Interviewer: This site on a bacterial alkylphosphonate uptake protein mixes charged and polar side chains with tryptophan, mostly on loops. How does a helical minibinder cover the greasy parts while satisfying the polar ones?

The target is MWRDYNWDSEDENKVELVVKDCNWNVLSNWDTVMATKDLKVKGGADIKRWDKFKNIRLTDNTEEIESGKMVLRTEFFKKI

The starting binder is SLSRKERDSIISDILQTLADIVNEGPSSMTLHMIIMIGKMLMRYASKRNRRLIRDLIRYVKRILDAMQ

Predicted structure:
Amino acid sequence: MWRDYNWDSEDENKVELVVKDCNWNVLSNWDTVMATKDLKVKGGADIKRWDKFKNIRLTDNTEEIESGKMVLRTEFFKKI
Amino acid sequence: SLSRKERDSIISDILQTLADIVNEGPSSMTLHMIIMIGKMLMRYASKRNRRLIRDLIRYVKRILDAMQ
């Protein structure tokens, strides 16, 4: 895959999960996504339709991604 | 000395800063510097952060290729 990938890691038999946006497009780390509807957020500012969230990080839960300190449910977000 | 969790948090914060810089449309020299920084961080990174670094470097290389 990546030519310099050669380090001493505890490389367990973990399968990389495929995470998809609301339109079934594959999400990758560092992608930008956009909210497809207004969302109420407990403990934070509400999300408006068309708000953008950059620098996403995938999680072990295929239904959730992270951006900054926020956890976002993929069903409400579109890759852009 | 720093714990593994503290080191992971610091590296993650650095990667967020680098990604912000990438998204600002920097020079090719800055992009190459980001690749070098990512490679240096690989040695200290957890499995998850190594994946994040790898993906960031891949993203930066795509931008560099598009600038030719």

Designer: It sets Leu15, Gln16, Ala19, Leu52 and Leu56 against target Trp30, while its Asp20, Asn23 and Asp55 hydrogen-bond to target asparagines. Binder Arg48 and Arg51 form salt bridges with target Glu66 and Glu16. All structures and outcomes here are computed, not measured.

Interviewer: Are Q16S, R50I and R54L together expected to increase affinity?

Designer: No, a large decrease is expected. Binder Leu54 gains packing against target Tyr5 and Trp7, and Ile50 grazes Tyr5. But Ser16 only brushes target Trp30, where glutamine packed, and binder Arg48 loses its hydrogen bond to the target's Leu58 backbone. No single mutation can be blamed.

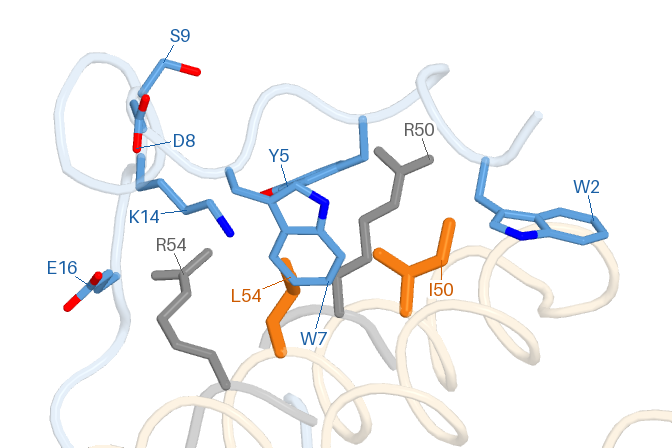
R54L and R50I near target Tyr5, Trp7 and Glu16, with old side chains gray, new ones orange and target residues blue. Only one of the repeated predictions is pictured each time, with dashes for its possible hydrogen bonds; the text follows the consensus of the predictions, so the two can differ.

Interviewer: Would L56A tighten or loosen the grip?

Designer: Loosen it sharply, the prediction says. Leu56, on the binder's third helix, packs against target Trp30, and with alanine no reliable binding arrangement emerges. The methyl group is probably too short to cover the ring.

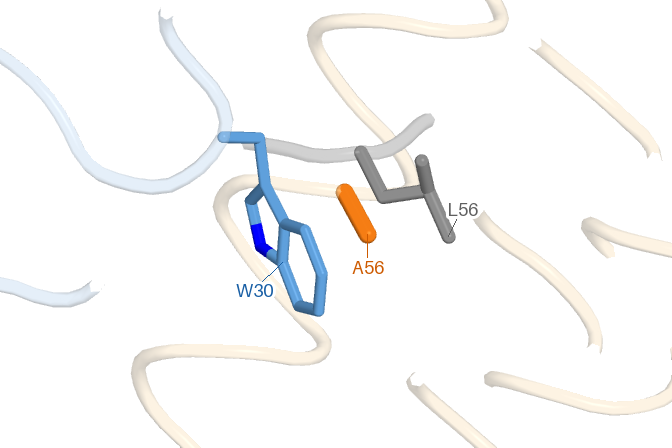
L56A beside target Trp30.

Interviewer: Would you expect K47R to help the binder engage?

Designer: No, predicted engagement seems unaffected. Binder Lys47 has no persistent contact, whereas arginine lies against target Lys14. The added packing and the nearby like charge may cancel. The starting design remains the baseline.

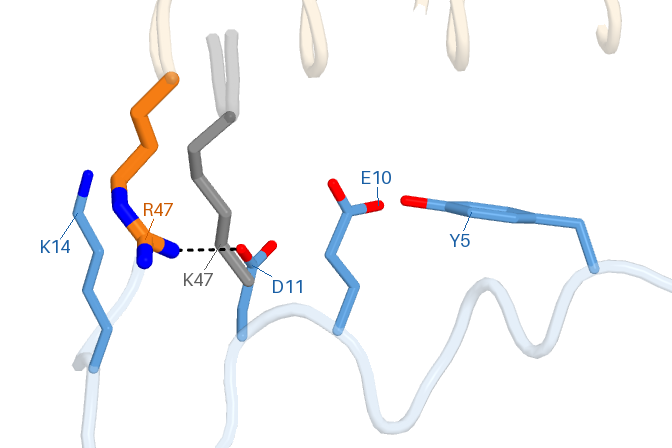
K47R near target Glu10, Asp11 and Lys14.

Interviewer: With I57Y, is binding tightened or loosened?

Designer: Loosened, by the look of the model. Binder Ile57 makes no lasting contact, and tyrosine reaches target Trp7. That added aromatic packing doesn't explain the loss.

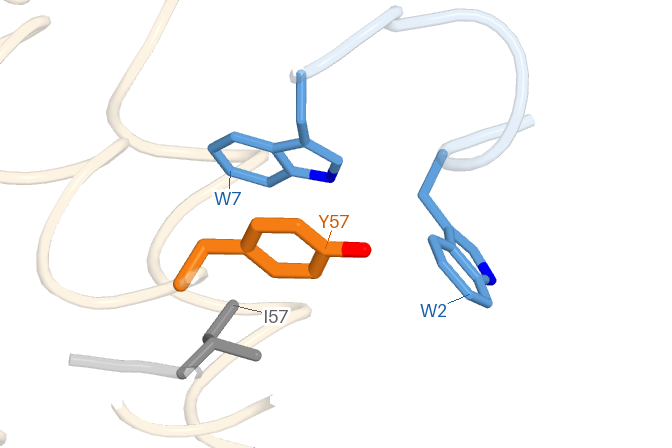
I57Y near target Trp2 and Trp7.

Interviewer: Is the variant with L15K, A19L and Y59Q a stronger binder than the baseline?

Designer: No, it is predicted to be much weaker, with no dependable placement on the target. In the baseline, binder Leu15 and Ala19 rest on target Trp30 and Tyr59 skims it. Adding charge or bulk there could disrupt the fit, though the three effects can't be separated.

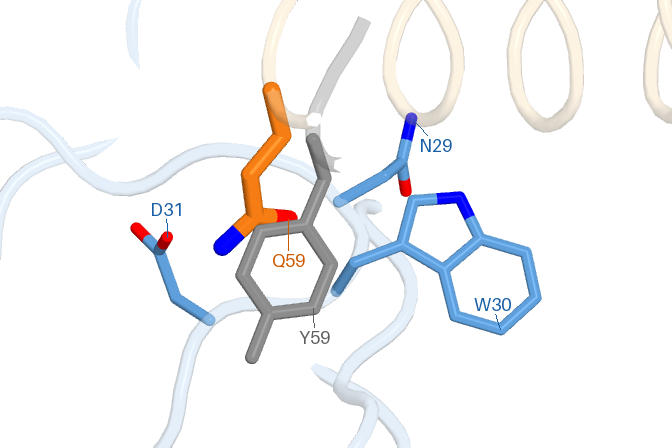
Y59Q near target Asn29, Trp30 and Asp31.

Interviewer: Is L52R expected to increase affinity?

Designer: No, a decrease is expected. Like leucine, binder Arg52 packs against target Asn29, Trp30 and Arg57 and hydrogen-bonds to Trp30 through its backbone. The binder shifts, and its Arg51 and Asp55 even gain hydrogen bonds to the backbone of target Leu17 and Asn29. A long, positive side chain may simply fit poorly beside the target's arginine.

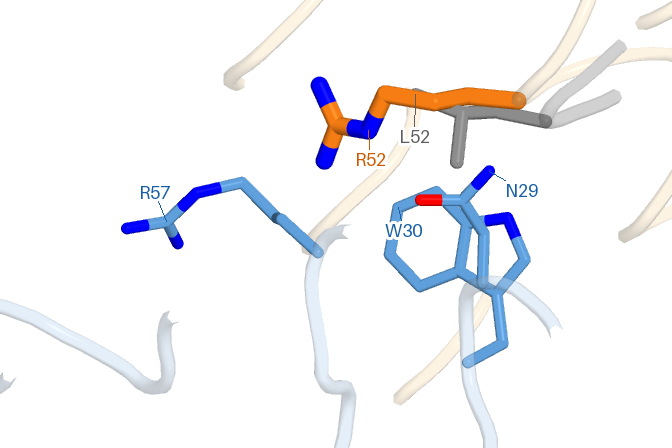
L52R among target Asn29, Trp30 and Arg57.

Interviewer: Would L52F tighten or loosen the grip?

Designer: Loosen it greatly, according to the model, which finds no convincing way to dock it. Phenylalanine is hydrophobic too, so leucine's fit among those three target residues probably depends on size and shape.

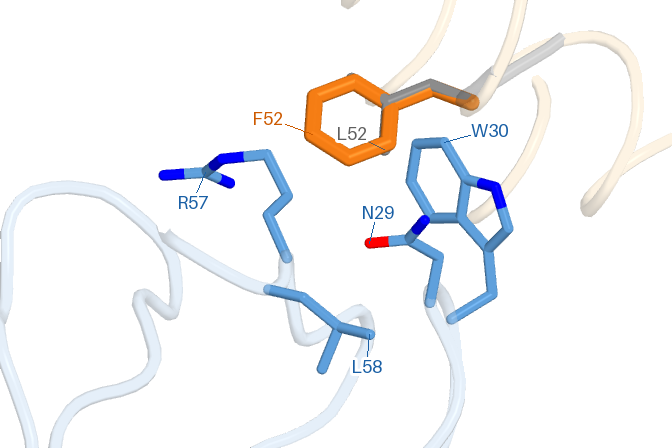
L52F, with the variant laid onto the earlier design's pose, near target Asn29, Trp30 and Arg57.

Interviewer: Would you expect K39Q, L52I and R58E to help engagement?

Designer: No, they should hinder it badly, and the predicted placement becomes uncertain. In the baseline, binder Lys39 lies against target Trp2 and Arg58 has no regular partner. Isoleucine's branching near the backbone may spoil the fit at position 52, but this variant doesn't isolate that.

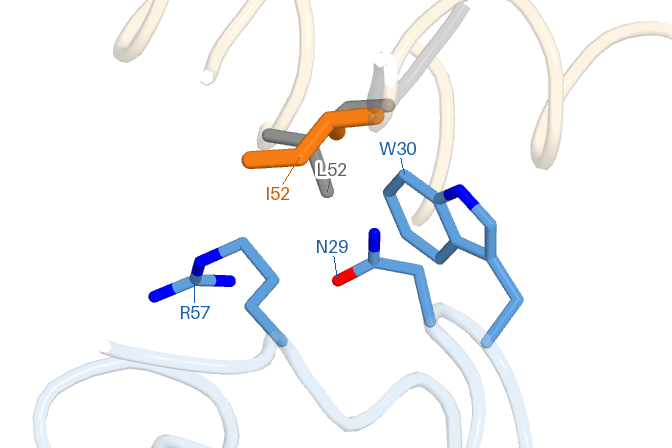
L52I among target Asn29, Trp30 and Arg57.

Interviewer: With Q16I, R54L and L56Y, is binding tightened or loosened?

Designer: Greatly loosened, by the look of the prediction, which leaves the new contacts unresolved. Binder Gln16 and Leu56 both lie on target Trp30, while Arg54 grazes target Tyr5, Trp7 and Glu16. Reshaping two of the tryptophan's neighbors at once is a plausible cause.

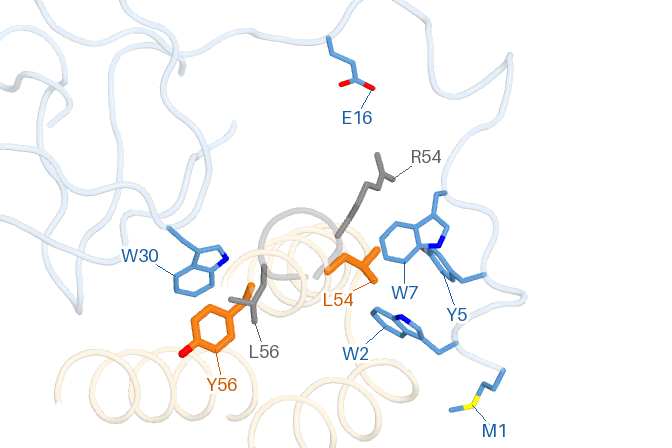
R54L and L56Y near target Tyr5, Trp7, Glu16 and Trp30.

Interviewer: Is the Q16R variant a stronger binder than the baseline?

Designer: No, it is predicted to be weaker. Glutamine packs against target Trp30 from the binder's first helix, but arginine only brushes Trp30, Asn55 and Gly68. Serine also gave up that packing, which suggests glutamine's intermediate length suits the spot.

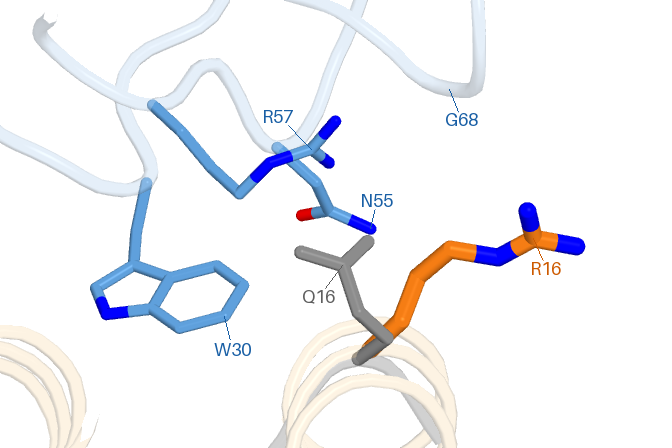
Q16R near target Trp30, Asn55, Arg57 and Gly68.

Interviewer: Are A19V, K39R and R50Y expected to increase affinity?

Designer: No, a large decrease is expected. Binder Val19 keeps alanine's contact with target Trp30 and adds Asn55. Arg39 trades packing on target Trp2 for a glancing touch on Asp4, and the newly reaching Tyr50 only skims target Trp7. Crowding at position 19 or the lost packing could contribute, but neither is isolated.

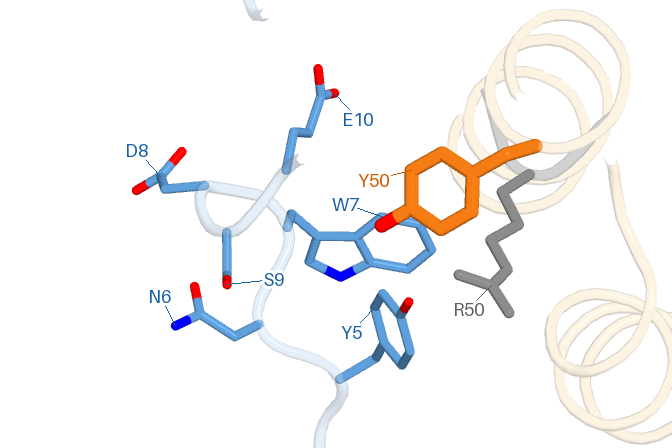
R50Y near target Tyr5, Trp7 and Asp8.

Interviewer: Would N23S tighten or loosen the grip?

Designer: Tighten it, the model predicts, so this becomes the baseline. Binder Asn23 hydrogen-bonds to target Asn55, whereas serine only lightly touches Lys54 and Asn55. Losing a hydrogen bond doesn't explain a gain, though a smaller side chain might let the helix settle more comfortably.

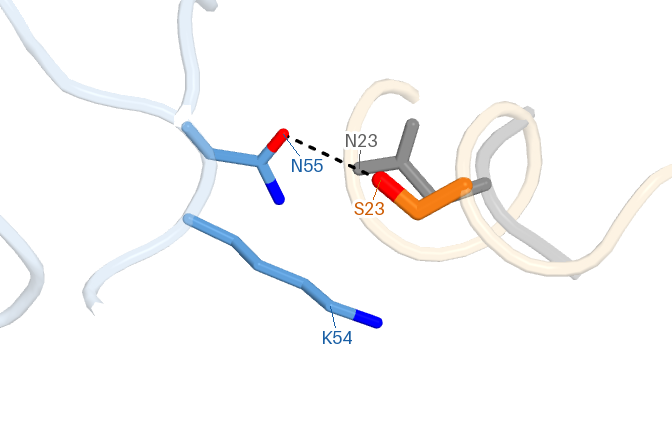
N23S beside target Lys54 and Asn55.

Interviewer: Would you expect K5E to help engagement?

Designer: No, engagement seems unaffected in the prediction. Neither lysine nor glutamate at this early position in the first helix keeps contact with the target, which may be why reversing the charge matters little. Lys5 stays.

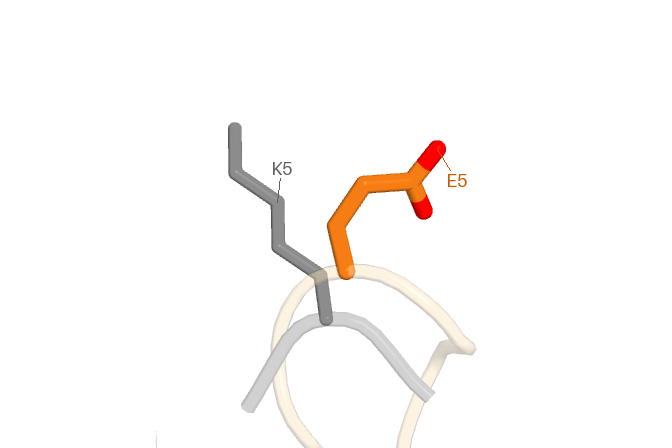
K5E, with no target residue close enough to draw.

Interviewer: With L15I, is binding tightened or loosened?

Designer: Seemingly neither, as modelled. Both side chains pack against target Trp30, so this binder position appears to accept either shape. The baseline keeps leucine.

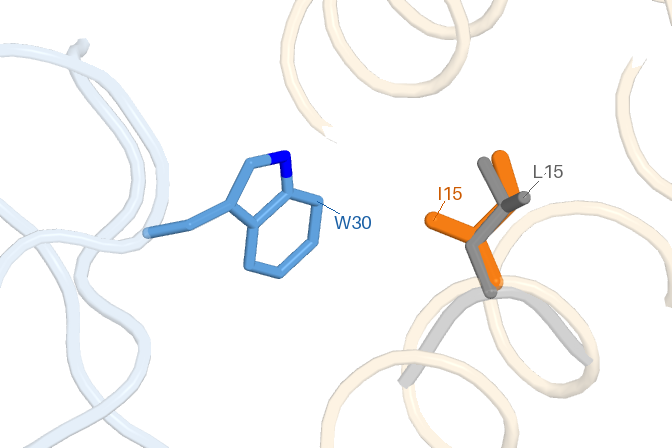
L15I beside target Trp30, with the old binder laid onto the new pose.

Interviewer: Is the D13E variant a stronger binder than the baseline?

Designer: Yes, it is predicted to be stronger, and it joins N23S in the baseline. Neither acid makes lasting contact with the target, so contacts offer no explanation. Glutamate generally favors helices more than aspartate does, and may steady the binder's first helix.

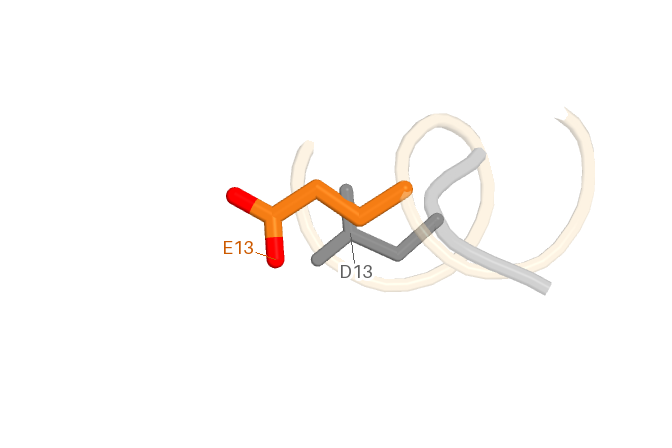
D13E, with no target residue near enough to show.

Interviewer: Are M29E, K47R and Y59K expected to increase affinity?

Designer: Yes, an increase is expected, and all three are kept. Binder Lys59 hydrogen-bonds to the backbone of target Trp30, a residue tyrosine only skimmed. Arg47 brushes target Asn13 and Lys14, while position 29 stays out of contact. The new bond is a plausible contributor, especially as K47R alone changed little earlier, but the credit belongs to the set.

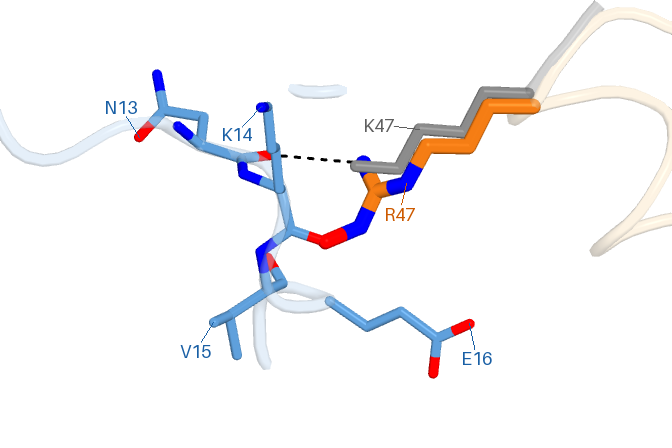
K47R near target Asn13, Lys14 and Glu16.

Interviewer: Which design comes out best overall?

Designer: That one, carrying D13E, N23S, M29E, K47R and Y59K. Its interface is confidently modelled, and it is predicted to bind far better than the start.

Its sequence is SLSRKERDSIISEILQTLADIVSEGPSSETLHMIIMIGKMLMRYASRRNRRLIRDLIRKVKRILDAMQ

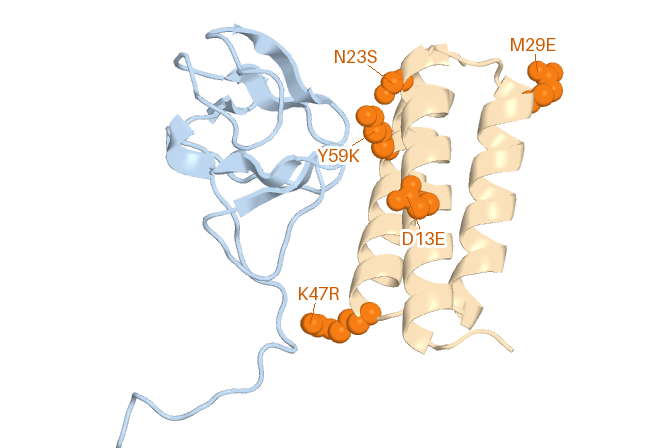
The final complex, with the target pale blue, the binder pale orange and side chains that differ from the start as orange spheres.

Interviewer: What does this target want from a binder?

Designer: The predictions favor a close-fitting hydrophobic cover for target Trp30: leucine at binder positions 52 and 56, leucine or isoleucine at 15, and alanine retained at 19, where larger residues appear only in combined variants that fare worse.

Polar side chains surround that cover. In the final model, binder Asp20 and Ser23 both hydrogen-bond to target Asn55, Gln16 to target Arg57, Asp55 to target Asn29, and Lys59 to the Trp30 backbone. Binder Arg51 and Arg54 pair with target Glu16, while Arg48 pairs with target Glu66 and bonds to the Leu58 backbone. Away from the interface, glutamate is preferred to aspartate at binder position 13.

The predictions argue against shrinking binder Leu56, putting arginine or phenylalanine at 52, or lengthening Gln16 to arginine. Reaching for target Trp7 with new hydrophobic side chains brings no predicted gain in any variant that does so.